The target is an SRPBCC family protein from Polyangiaceae. Its site is one long helix, with a hydrophobic face edged by charged side chains, plus the neighbouring loops and strands.

Target sequence: MDEVHVNVYIHAPVARVFEIVSDHESFMRAEDGTRTKLVRPGTAERNGLGALREVQVRSGIRGLEEITAFERPSSFAYRLRETTLPIRHHGGLLRFIPRGEGTQVDWSSRFEVTLPLVARPVEILTRQITKVAFSEMLFVAKARLEAEPR

Starting binder, a helical minibinder of 90 residues: SREAVVAAIRKMAAAFKKSTKLSKKAFELMAKLVEVMIEDEFNEDDDPDNDPIIEFYESLSPKELEIFRKALKLYLADFPKYLKLVAASL

A model of the two together, with the target as the first chain:
């Protein structure tokens, strides 16, 4: 079982940070050809509980994630239901904690690599790359949010 | 083992360098990221204030961050290809 934790401070109000990070089609989109499509809206909010987001990367990576909990503006959780990656996902959680004039964003995810006979170094490499990917997404949002007028 | 993990991380970085055209500065920043990932993996302190990957991001000037992001996008986009190469060599 691998677990990734990323914690980034964003100098912006919690409501704005939550809005940007929970905007699934925008937050999980990259100019490198990564596409995110909301294939099913949430039951109460479009991006909220029950929403299904499909992430597709040009290299052929695909994932289908369901939003399993949604508490605006403080947290949301998701579960990877389908993927082309050799992993079994046990859950992801983002928490948005007001701190001073800004927001502490805590992103955690639990998964395991499902390759037969997978070596320990492959598991650790996967965990580190995931942490870098999460960090990049949050630092992109941070730059966008901190450039906004208050 | 630590040696096996270090070898895997560095082998992925070497595969990326061989298959990609980037500036010298971009490869220097990616090499720093590799060392930071190794440091983070073997960091015995779970202090949230001691996250080597976050510290690396915060250490970048605006110009360095711009260069780094271009390199990182290519690195992450081809991650499954590089992972397969590393796994096949183990």

Every structure and outcome here is an in silico prediction, with nothing measured. Each variant is compared with the parent, meaning the best design up to that point. Residues belong to the binder unless labelled as the target's.

When D78T is introduced in helix 4, the predicted complex is far weaker. The aspartate only grazes target S59, and threonine finds no lasting partner. Yet the binder shifts, Y57 loses its hydrogen bond to target E136, and L76 leaves target A133. The aspartate's own contact is too slight to explain so large an effect.

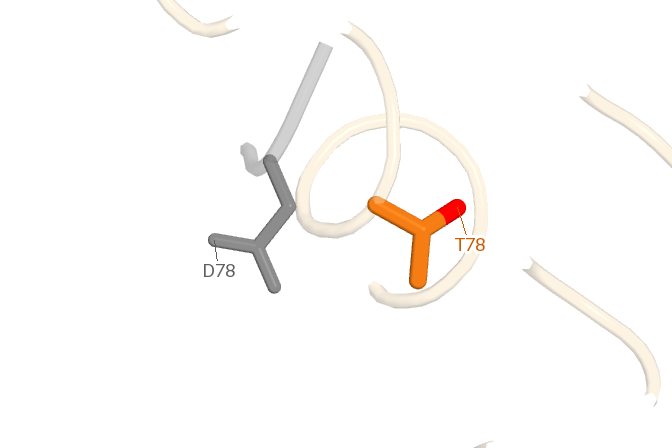
D78T, with the old binder laid onto the new pose, the old side chain gray and the new one orange; target residues, blue in these close-ups, are too distant to be drawn here. Dashes in these pictures mark polar contacts in a single prediction; the description keeps to bonds found in a majority of the models.

I54V, in helix 3, renders the binder less potent in the prediction. Both side chains rest against target F139. Valine is one carbon shorter, so it probably covers less of that aromatic ring.

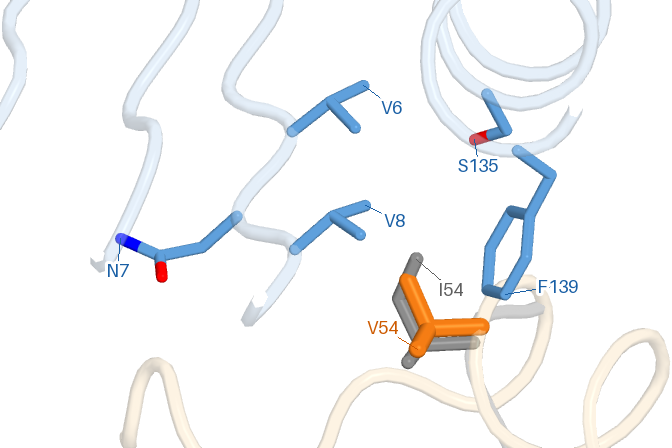
I54V beside target V6, N7, V8, S135 and F139.

The I53D variant is modelled to bind far less tightly than the parent. From helix 3, isoleucine lies against target K131 and V132, whereas aspartate leaves the binder with no reliable placement. The nearby lysine might seem to invite an acid, but burying a charge against valine likely costs more than any pairing could repay.

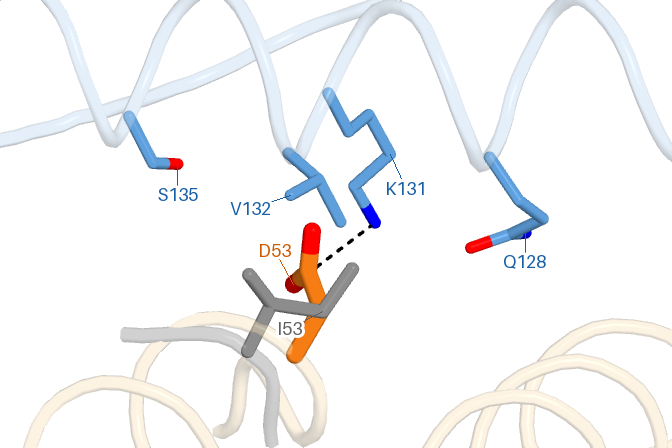
I53D with target Q128, K131, V132 and S135.

For F79V, in helix 4, the prediction is essentially no change from the parent. Phenylalanine reaches target T126 and I129, and valine keeps only the latter. Elsewhere, some contacts go and others appear, including a salt bridge from R69 to target E31. A smaller hydrophobe seems adequate, but it offers no advantage, so F79 stays.

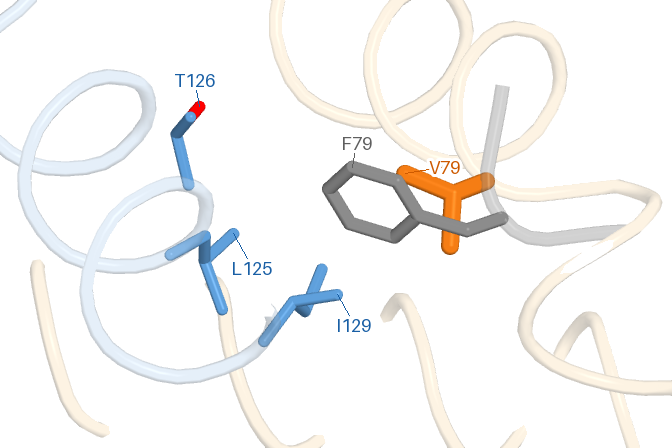
F79V near target L125, T126 and I129.

The Y75F variant is expected to keep roughly the parent's affinity. Either ring at this helix 4 position sits on target I129, which suggests that the hydroxyl contributes little. The swap is not carried forward.

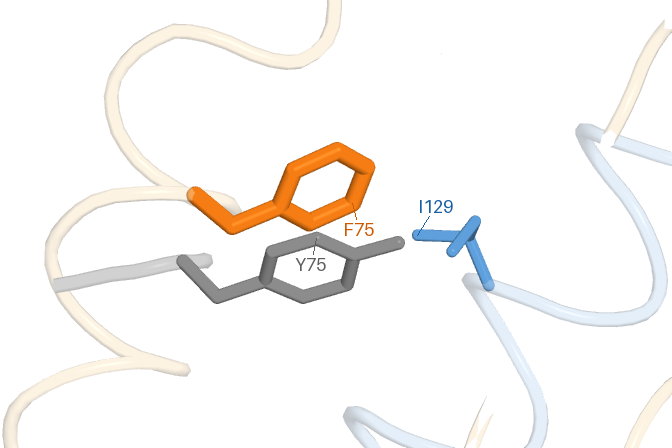
Y75F next to target I129.

As a result of R69E, predicted affinity falls steeply. This helix 4 arginine lies along target E136 and forms a salt bridge with it, while the glutamate variant yields no trustworthy pose. Repulsion between two facing carboxylates is the likely cause.

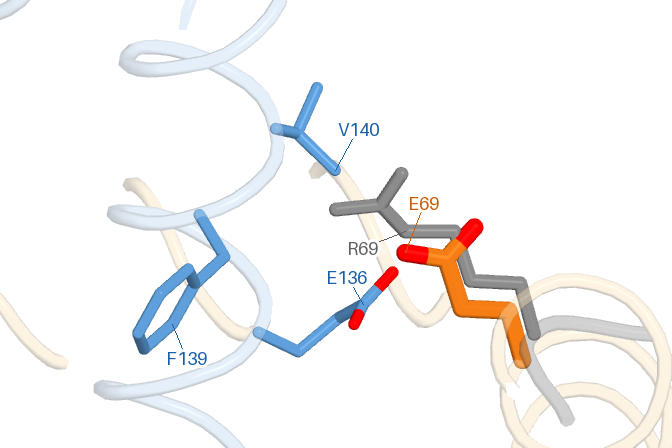
R69E laid onto the parent's pose, with target E136, F139 and V140.

With P80K in helix 4, the computed complex is weaker. Proline nestles against target I61, but lysine makes no steady contact, and M12, M37 and L76 each lose a hydrophobic partner on the target helix. A compact nonpolar residue apparently suits this spot better than a long charged one.

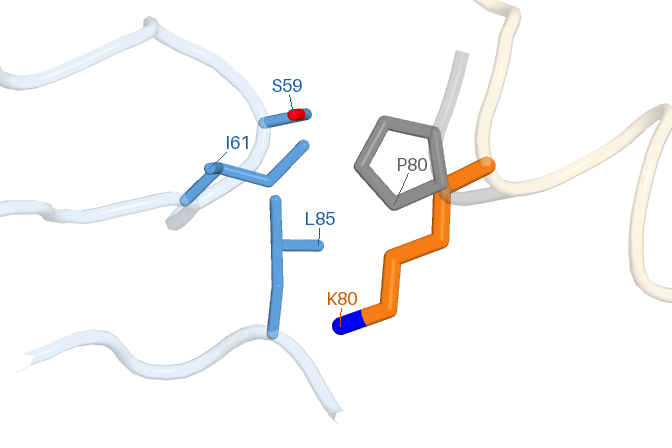
P80K with target S59, I61 and L85.

D78L makes the binder less potent, as modelled. Leucine has no steady partner to replace the aspartate's faint touch on target S59. Neighbouring A77 also loses its backbone hydrogen bond to that serine, although new contacts form toward the binder's C-terminus. Since threonine fared badly too, aspartate may support the local geometry, but the contacts don't show how.

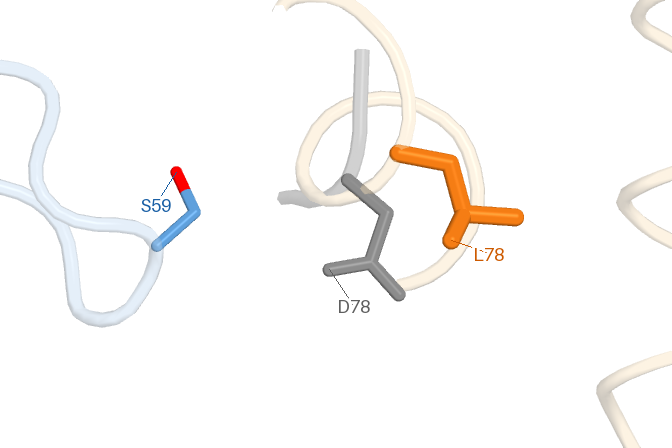
D78L near target S59.

The V86M variant is predicted to bind about as tightly as the parent. Either residue, late in helix 4, leans on target L125. In helix 1, I9 picks up contacts while V5 and M12 give some up, perhaps an even trade. The parent keeps its valine.

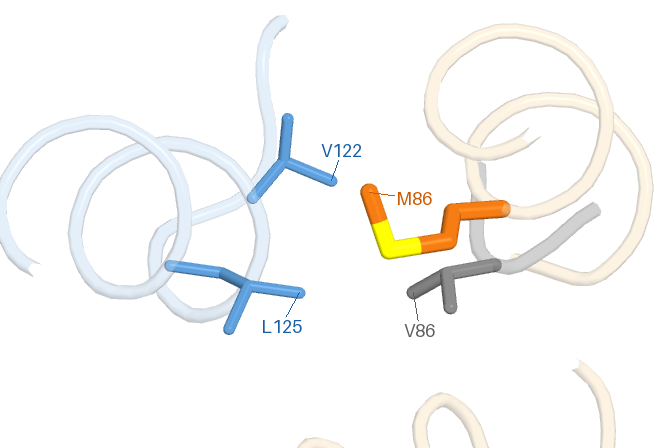
V86M beside target V122 and L125.

For R69S, the prediction is an improvement on the parent. Serine still touches target E136, with a hydrogen bond in place of the salt bridge. Nearby, L65 settles onto target F139 and V140, and Y57 moves its hydrogen bond from target E136 to the backbone of target V132, though L76 slips off target A133. Read alongside R69E, this suggests that the position needs compatibility with the target's acid more than a positive charge. The shorter side chain may also let its neighbours close in. R69S is carried forward.

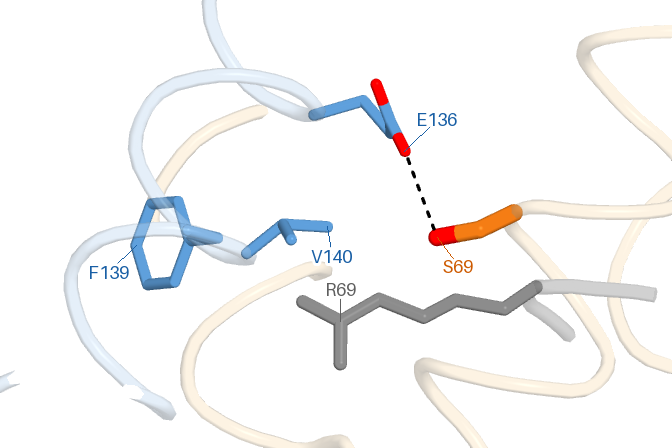
R69S with target E136, F139 and V140.

The A15L variant is expected to gain affinity over that new parent. Neither alanine nor leucine at this helix 1 position holds a contact with the target, but L76 returns to target A133 and a salt bridge from K70 to target E31 disappears. The benefit looks indirect, possibly from fuller packing within the binder. The parent is now A15L/R69S.

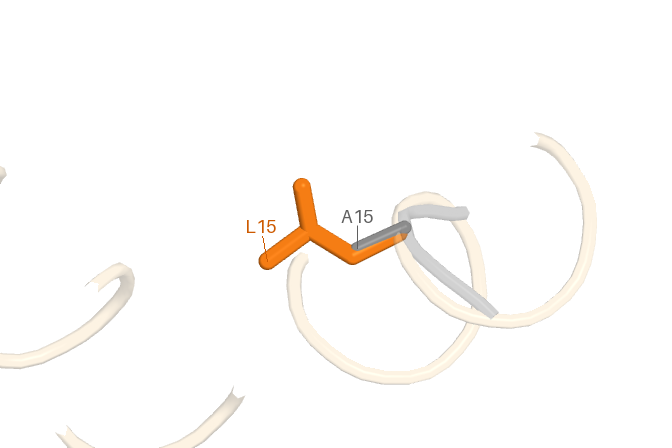
A15L, with no target residue near enough to be drawn.

As a result of L76D, computed affinity is lost. In the current parent, this helix 4 leucine spans target I129 and A133, and aspartate holds on to neither. A carboxylate probably prefers water to this nonpolar patch.

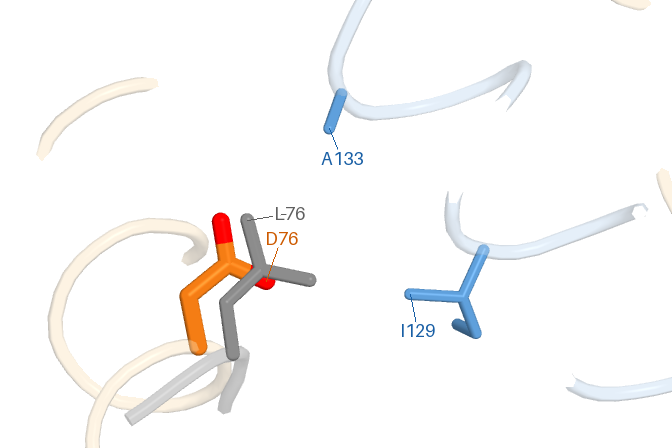
L76D near target I129 and A133.

When L72M is introduced, one turn earlier in helix 4, the modelled complex is weaker. Methionine keeps leucine's contacts with target V132 and E136. However, S69 parts from target E136, and Y57 loses its hydrogen bond to the backbone of target V132. Both residues are hydrophobic, so shape is the likely issue: branched leucine may fit without disturbing those polar contacts.

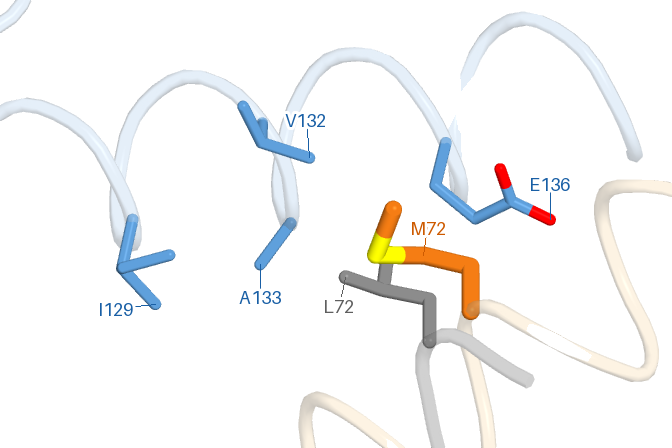
L72M among target I129, V132, A133 and E136.

I54H leaves predicted potency about where it was. Histidine meets target F139 just as isoleucine does. Given the decline with valine in the starting design, enough bulk to cover the ring may matter more than strict hydrophobicity. I54 is retained.

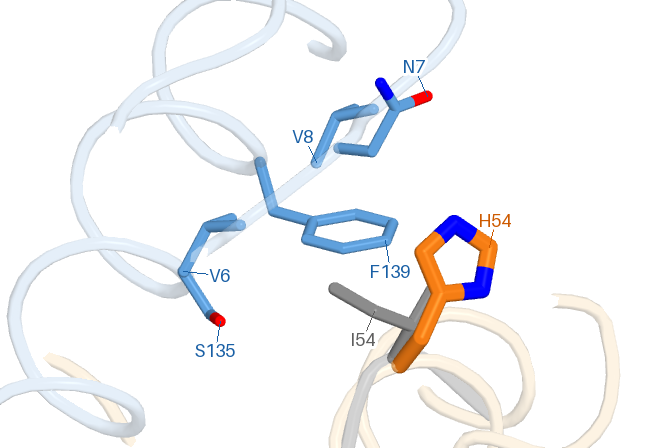
I54H beside target V6, N7, V8, S135 and F139.

The F79K variant is computed to bind far less tightly than the parent. Lysine gives up the ring's contacts with target T126 and I129, and the binder moves, bringing K81 against target S59 and I61 while I53 leaves target V132. Valine was tolerated here, so the trouble is probably a charge on a largely nonpolar surface more than the missing ring.

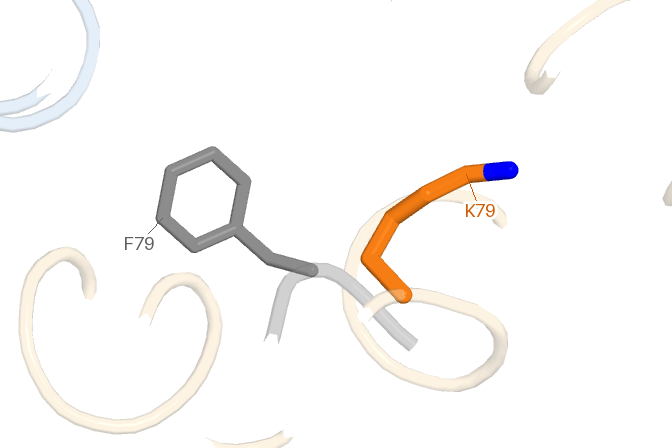
F79K, with the old binder laid onto the new pose and no target residue close enough to be drawn.

M12S, in helix 1, comes out as a predicted improvement on the parent. Serine touches target L125 as methionine did. Meanwhile A8 reaches target P121, M37 meets target I129 and V86 meets target L125. In exchange, E41 loses its hydrogen bond to target Q128 and L76 its contact with target I129. Removing bulk plausibly lets the surrounding helices sit closer to the target. M12S joins the parent.

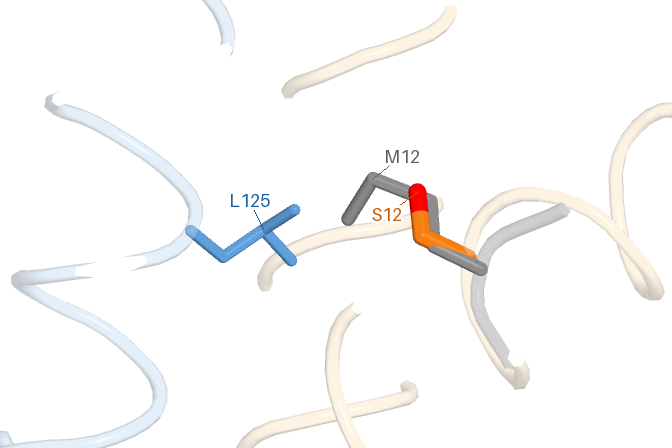
M12S next to target L125.

Y75F, tried on this updated parent, is expected to leave affinity about the same. The ring lies on target I129 with or without its hydroxyl, as it did in the starting design, and tyrosine stays.

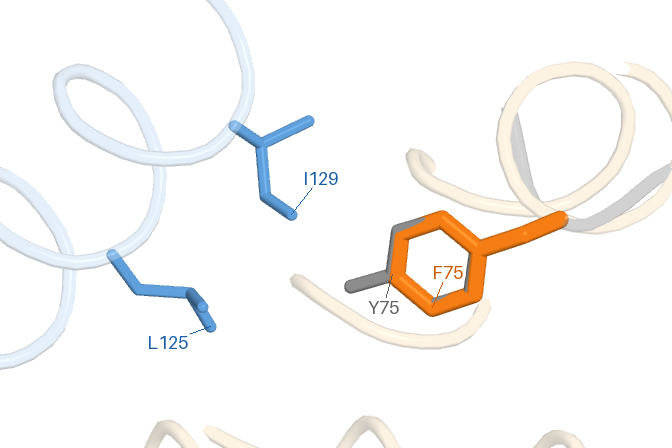
Y75F with target L125 and I129.

The best design overall is M12S/A15L/R69S. It is predicted to bind far better than the start, and its interface is modelled with confidence.

Final sequence: SREAVVAAIRKSAALFKKSTKLSKKAFELMAKLVEVMIEDEFNEDDDPDNDPIIEFYESLSPKELEIFSKALKLYLADFPKYLKLVAASL

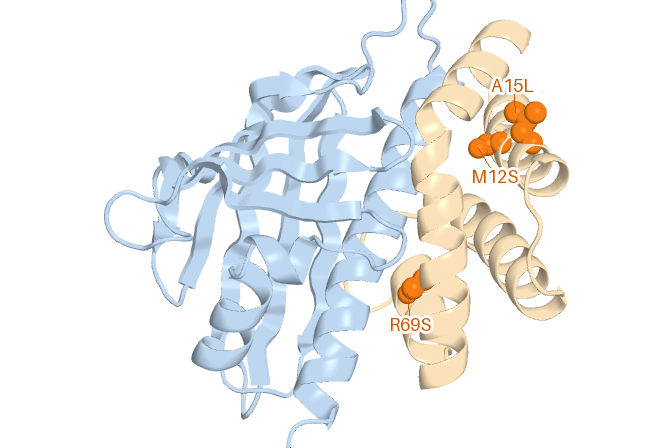
The whole final complex, with the target pale blue, the binder pale orange and the side chains of M12S/A15L/R69S as orange spheres.

For this target, the predictions favor nonpolar cover along the long helix. That means I53 and L72 on target V132, L76 on target A133, and Y75 and F79 on target I129, with P80 off to the side on target I61. Position 72 prefers leucine to methionine, whereas 75 accepts phenylalanine and 79 accepts valine. Against target F139, position 54 takes isoleucine or histidine but does less well with valine.

Polar contacts border that surface in the best model. D40 and D51 pair with target K131, E41 pairs with target R127, and Y57 hydrogen-bonds to the backbone of target V132, though none of these binder positions was varied. The predictions favor a small serine at 69, facing target E136, and at 12, beside target L125. They also favor leucine at 15 and aspartate at 78, despite little or no direct contact. The things to avoid are an acid opposite target E136 and charges in place of the nonpolar contacts, specifically aspartate at 53 or 76 and lysine at 79 or 80.